Reading a nanobody interface on a bacterial carrier domain

The starting design is a nanobody (VHH) of 115 residues, modelled against a bacterial carrier domain-containing protein. All structures and effects on binding here are computed predictions, not measurements.

Target sequence: MNTIEEFVIKFAEQFESEDRESIKASTRYKDLEEWDSLTVLTIISMVNSTYNVELIGADVRGANTVEELYNLVVSRM

Starting design: QVQLVESGGGLVQAGGSLRLSCAASGFSIKDLAAAWYRQAPGKEREWVAAINPDGRRTKYADSVKGRFTISRDNAKNTVYLQMNSLKPEDTAVYYCYVLGDDNYWGQGTQVTVSA

The two are predicted to dock like this:
Amino acid sequence: MNTIEEFVIKFAEQFESEDRESIKASTRYKDLEEWDSLTVLTIISMVNSTYNVELIGADVRGANTVEELYNLVVSRM
Amino acid sequence: QVQLVESGGGLVQAGGSLRLSCAASGFSIKDLAAAWYRQAPGKEREWVAAINPDGRRTKYADSVKGRFTISRDNAKNTVYLQMNSLKPEDTAVYYCYVLGDDNYWGQGTQVTVSA
């Protein structure tokens, strides 16, 4: 339920472009072409619905990779 | 005091339309992304649509694409959801959400779609 592989899949689902297929645990998500405030919002929504963790914008800005964000999410479960 | 207030909900027959409004007071939303969520009885709250600060980029859940349109009027400090071709499965409490340094939620407005 809370594996990093599942998190990467859910994270990538928030993207509609070719970025979706390139996303992995080591991805520095702020460098993605589709990264913006709208994508931040949909990621926060996914984390809330999937993991029952409420992130704020500062949490997403504070991490740099998908794995770092995953570790933050797990730490607050 | 900081507040988001939704309005425009109600009872409508399938195939009908409703327009929801979310008025912000106590703070400006013009620089903040906004969204609509909904929660049907016995189900978890789900994201419906989102819009960036200037209104030029929007995203929709697959279940509402082509039927719902999110918009905003920053001069009125308000976010909208136009809901067309409504289905009974759209029945839910609809919540307005604004992403700032913290999360801002409205209290919800009921939408009921009858067959």

Numbering is sequential along each chain, not by an antibody scheme. The binder sits against a helical stretch of the target. Its A35 (CDR1), Y97 and L99 (CDR3) gather around target L41, with L99 also reaching V40, while framework Y37 hydrogen-bonds to target S45. In CDR2, R57 and K59 lie against target L38 and form salt bridges with D36 and E34 respectively. K59 also hydrogen-bonds to the backbone of target Q14, and CDR3's N103 to target E54.

All replacements are in the binder. Each variant is made from, and compared with, the best design so far, called the reference.

What does A50L, in CDR2, do to the starting design?

Result: The variant ranks higher and becomes the reference. Alanine only grazes target L38 and L41, whereas leucine packs against L41, and binder N103 gains contact with target I56. The longer nonpolar side chain probably fills space beside the target's leucines.

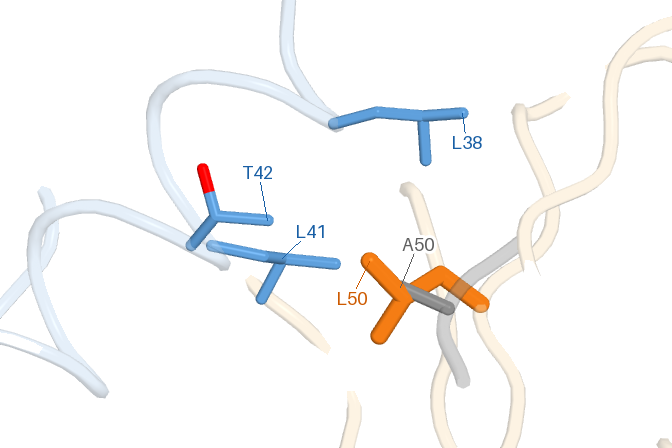
A50L beside target L38, L41 and T42, with the old side chain gray, the new one orange and target residues blue. Each close-up shows one of several predicted models, with close polar atoms joined by dashes; the text counts only contacts that most of the models share.

How does A34Y+D101T, in CDR1 and CDR3, compare?

Result: It ranks lower and is dropped. Position 34 hardly reaches target L41 with either side chain. D101 has a salt bridge with target R61 and a backbone hydrogen bond with A58, and threonine keeps neither. Losing that charge pair is a plausible cause, though the tyrosine may contribute.

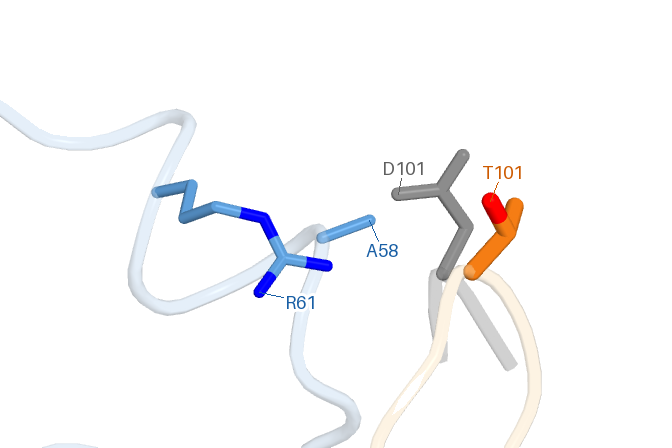
D101T with target A58 and R61.

What happens when D102R reverses a charge in CDR3?

Result: The ranking is about the same, and D102 stays. Both side chains merely brush target I56, so neither charge appears to have a partner.

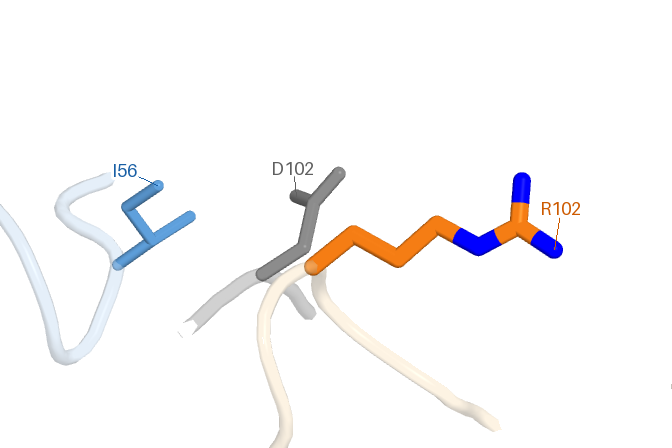
D102R with target I56.

How does A33E+I51M+R57K+L99P, spanning all three CDRs, fare?

Result: This variant ranks lower, so the reference stands. E33 adds contact with target L41 and a salt bridge to R61, but binder D101 loses its own bridge to R61. K57 keeps the pairing with target D36 while giving up arginine's packing on L38. P99 retains L41 but loses leucine's contacts with target S37 and V40, and position 51 stays marginal. Thinner packing may outweigh the new bridge, but no single replacement can be blamed.

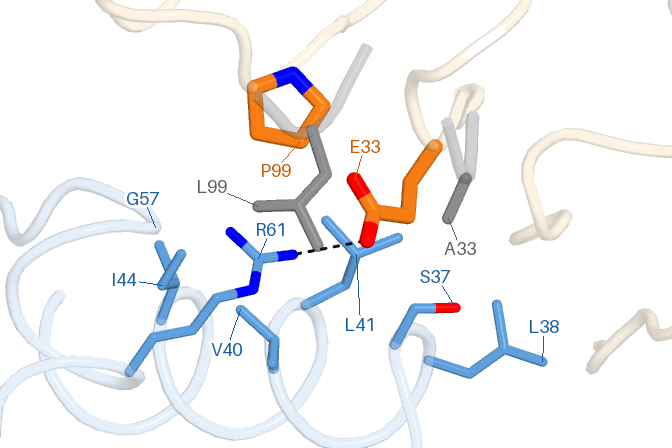
L99P and A33E among target S37, L38, V40, L41 and R61.

What about L99Y alone, in CDR3?

Result: It ranks far lower and is discarded. Leucine rests against target S37, V40 and L41, while the tyrosine variant has no reliably predicted placement. A broad, rigid ring may not fit this close to the helix.

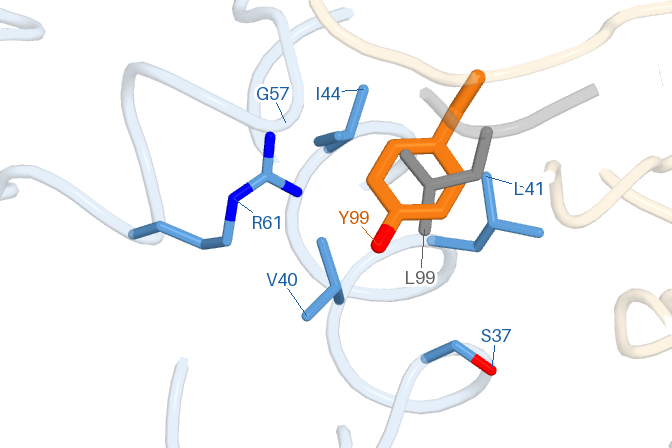
L99Y with target S37, V40, L41 and R61.

How does A35I, in CDR1, affect the design?

Result: A lower ranking leaves A35 in place. Isoleucine turns what is now a faint contact with target L41 into packing, and binder A33 also reaches L41, but binder W47 loses target T42. The branched side chain may shift the fit, gaining in one place at a cost in another.

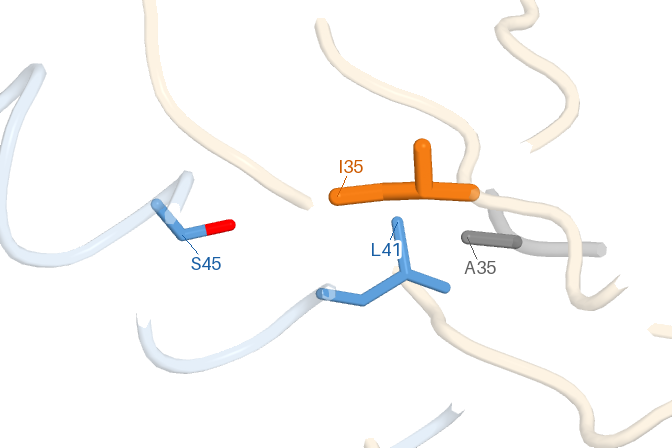
A35I with target L41 and S45.

What follows from G100M, in CDR3?

Result: The variant ranks about level with the reference and is not kept. Glycine's backbone hydrogen-bonds to target R61, and methionine's to the backbone of target G57. The position seems to work through its main chain, with the added side chain offering little.

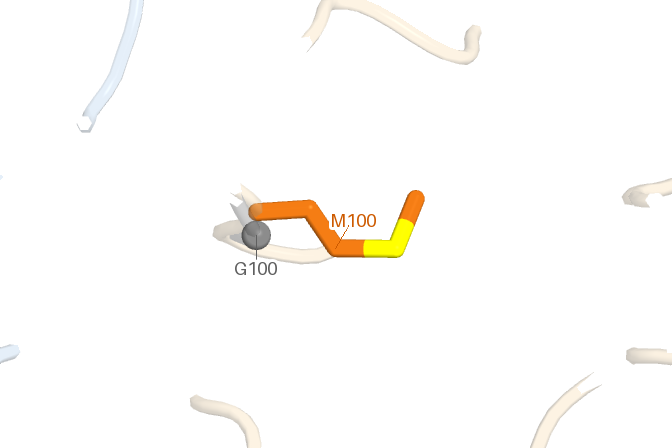
G100M, with no target residue close enough to be drawn.

Where does N52T+G100R, in CDR2 and CDR3, land?

Result: It ranks higher, and both replacements are carried forward. T52 lies against target L38, as asparagine does, and R100 trades the backbone bond to target R61 for one to G57. Elsewhere, binder L50 now packs on target L38, Y37 regains its hydrogen bond to S45, and D101 bonds to the backbone of A58. The interface seems to settle more closely. Methionine makes the same G57 bond without benefit, so that bond alone is an unlikely explanation.

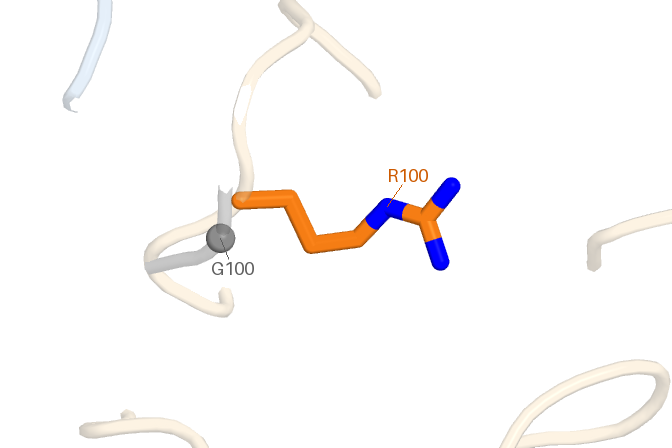
G100R, with no target residue near enough to appear.

What is the effect of A33G, in CDR1?

Result: The design ranks lower, and the reference keeps alanine. A33 lightly touches target S37, L38 and L41. Glycine loses the touch on L38, and binder Y37 loses its bond to target S45. With these neighbours, the methyl group may help seat the binder.

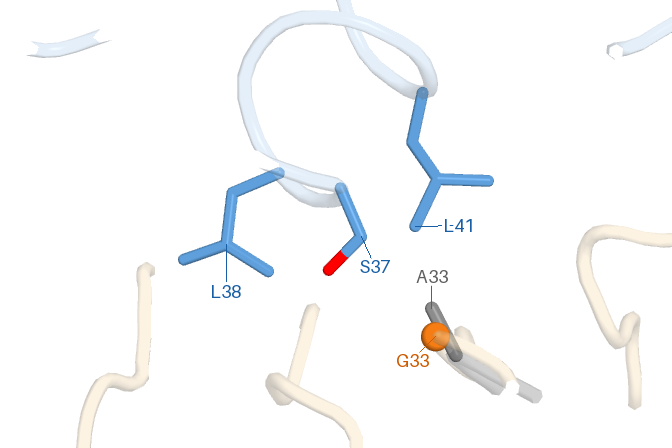
A33G with target S37, L38 and L41.

How does A33G+P53K+L99E+R100G, across the three CDRs, compare?

Result: The combination ranks higher and becomes the reference. Where proline scarcely reaches target S37, K53 packs against it and forms a hydrogen bond through the backbone. E99 gives up leucine's contact with S37 but keeps target V40 and L41, adds G57 and forms a salt bridge with R61. Glutamate plausibly suits this spot because its carbon stem can cover nonpolar surface while its tip meets the arginine.

The restored G100 bonds backbone to backbone with target G57 and A58, and G33 remains marginal. Binder K59 gains packing on target L38, and N103 a bond to the backbone of L55. The binder loses Y37's bond to S45, W47's contact with T42 and D101's bond to A58. Credit belongs to the set: A33G ranks lower alone, so it is either offset here or suits its new surroundings.

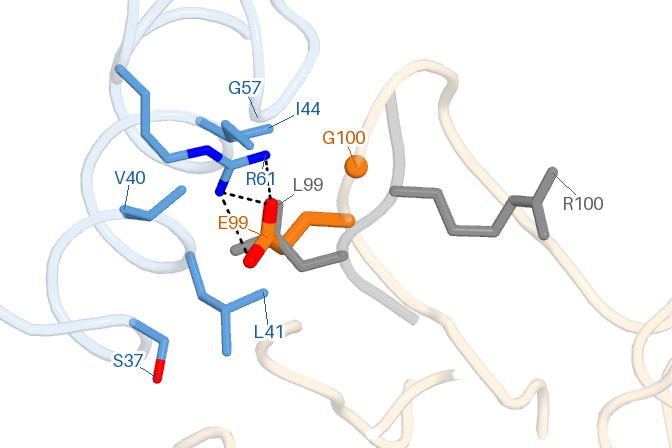
L99E and R100G with target S37, V40, L41, G57 and R61.

What does R57I+G100E, in CDR2 and CDR3, do?

Result: It ranks far lower and is set aside, with no dependable complex predicted. Isoleucine cannot reproduce R57's salt bridge to target D36. Glutamate replaces the glycine bonded to target G57 and A58 and adds charge to an already acidic loop. Either could be responsible.

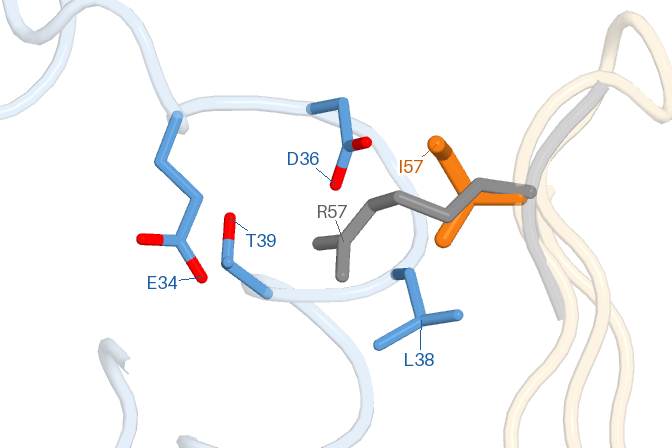
R57I, laid onto the earlier design's pose, with target E34, D36, L38 and T39.

How does E99N+D101V, within CDR3, fare?

Result: The ranking is far lower, and neither replacement is kept. The binder's position becomes uncertain. D101 only skims target I56 and A58, whereas E99 covers V40, L41 and G57 and pairs with R61. The shorter, neutral asparagine is therefore the likelier cause, though it is not tested alone.

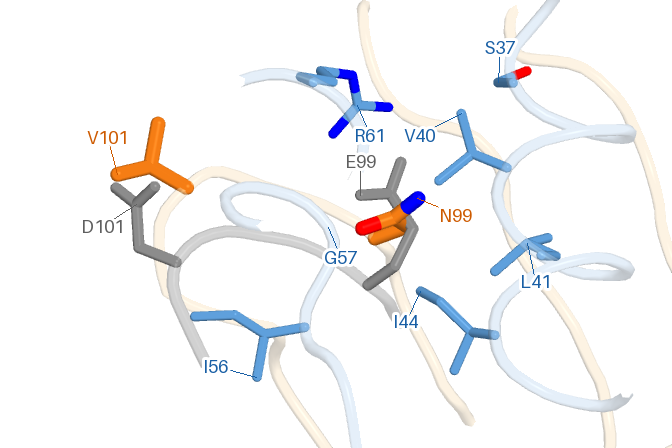
E99N and D101V with target V40, L41, I56, G57 and R61.

What comes of T52L+E99A+G100M+N103R, in CDR2 and CDR3?

Result: This variant ranks far below the reference and is dropped. No trustworthy arrangement emerges. In the reference, T52 contacts target D36 and L38, E99 pairs with R61, G100 bonds to G57 and A58, and N103 holds L55 and I56. Alanine cannot make the salt bridge, but with so many anchors altered the cause stays open.

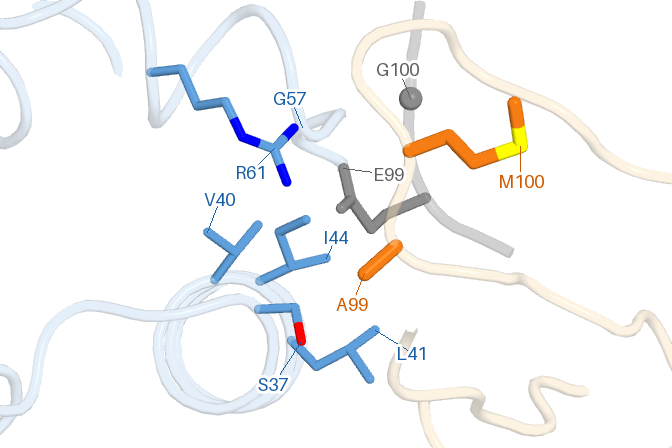
E99A and G100M with target V40, L41, G57 and R61.

And L32Y+L50V+K53W+Y97D, touching every CDR?

Result: It ranks far lower and is not adopted. The prediction cannot place it with confidence. L32 has no consistent target contact, but valine shortens the side chain covering target L38 and L41, tryptophan puts bulk by S37, and aspartate swaps the ring against L41 for a charge. Weakened nonpolar cover around L41 is one reasonable reading.

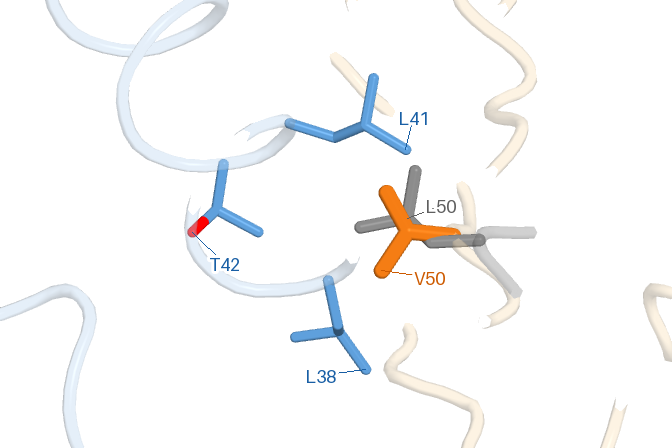
L50V with target L38, L41 and T42.

What happens with L32A+G33S, in CDR1?

Result: The pair ranks far lower, leaving the reference unchanged. Position 32 stays out of steady contact, and serine, like glycine, just brushes target S37 and L41. Yet binder K53 loses its hold on S37, and K59 loses the salt bridge it now makes with target E16. The replaced residues' own contacts do not explain this; a change in loop shape might.

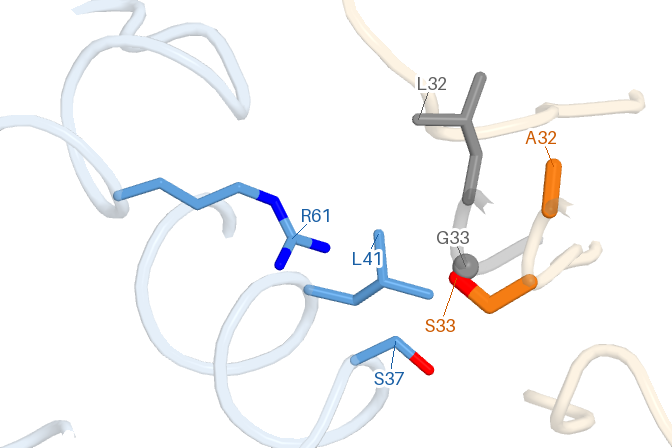
G33S and L32A with target S37, L41 and R61.

What does G33Y do by itself in CDR1?

Result: It ranks far lower, so glycine stays. G33 sits at the fringe of target S37 and L41, and with tyrosine no convincing complex is predicted. There is probably too little room for a ring.

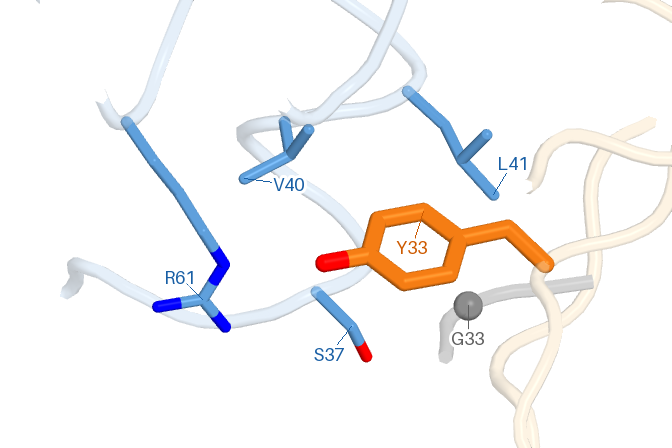
G33Y with target S37, V40, L41 and R61.

How does D102R, in CDR3, compare with the current reference?

Result: The ranking is essentially unchanged, and aspartate is retained. Either residue only grazes target I56, again suggesting that charge matters little here.

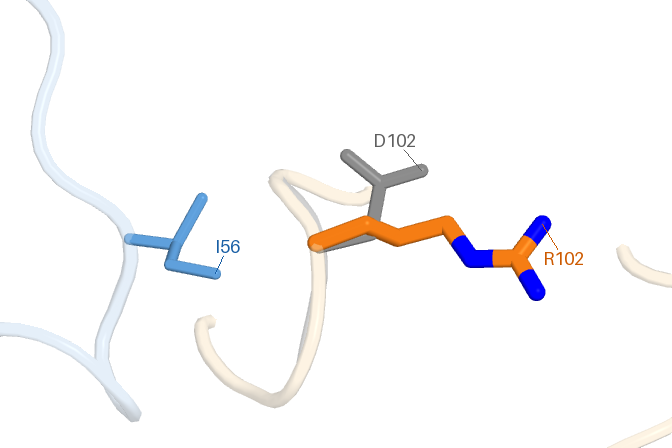
D102R beside target I56.

What is the effect of G100T+D101Y, in CDR3?

Result: The variant ranks far lower and is discarded, its placement unresolved. G100 bonds to the backbone of target G57 and A58, while D101 makes only slight contact with I56 and A58. A branched residue followed by a bulky one may distort this stretch, though their effects cannot be separated.

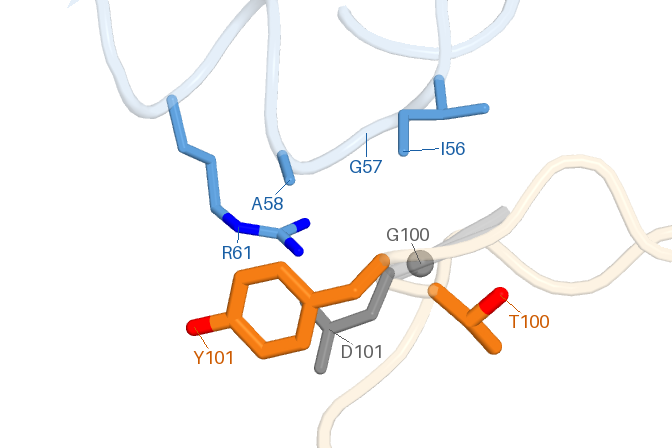
G100T and D101Y with target I56, G57, A58 and R61.

The best design overall is the reference established by A33G+P53K+L99E+R100G. It differs from the start by A33G+A50L+N52T+P53K+L99E, ranks far higher, and has a confidently predicted interface.

Final design: QVQLVESGGGLVQAGGSLRLSCAASGFSIKDLGAAWYRQAPGKEREWVALITKDGRRTKYADSVKGRFTISRDNAKNTVYLQMNSLKPEDTAVYYCYVEGDDNYWGQGTQVTVSA

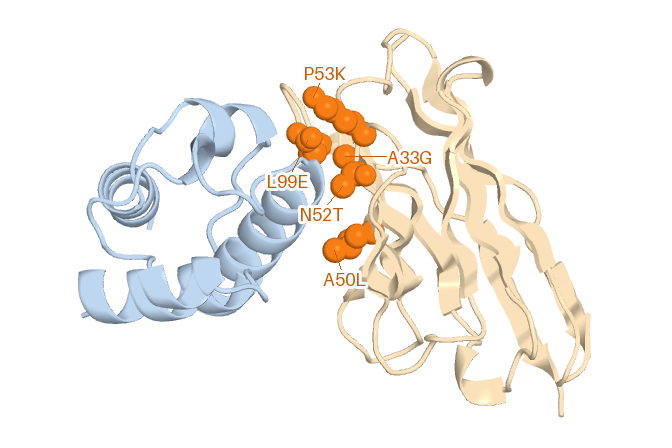
The whole final complex, with the target pale blue, the binder pale orange and side chains that differ from the start as orange spheres.

The predictions favor a binder that covers target L38 and L41 with well-fitted nonpolar surface, supplied by leucine at 50 and tyrosine at 97, with threonine at 52 alongside. Around that core they favor complementary charges on long side chains that also pack: R57 to target D36, K59 to E16, and E99 to R61. Binder K53 holds target S37, while G100 and N103 hydrogen-bond to the target backbone at L55, G57 and A58. Of the retained replacements, only A50L shows its benefit alone.

The predictions disfavor tyrosine at binder positions 33 and 99 and isoleucine at 35, so extra bulk near target L41 helps only where it fits. Variants that remove the charge at 57 or E99, or alter 32 and 33 together, also rank far lower, although each carries more than one replacement. Position 102 appears indifferent to charge reversal.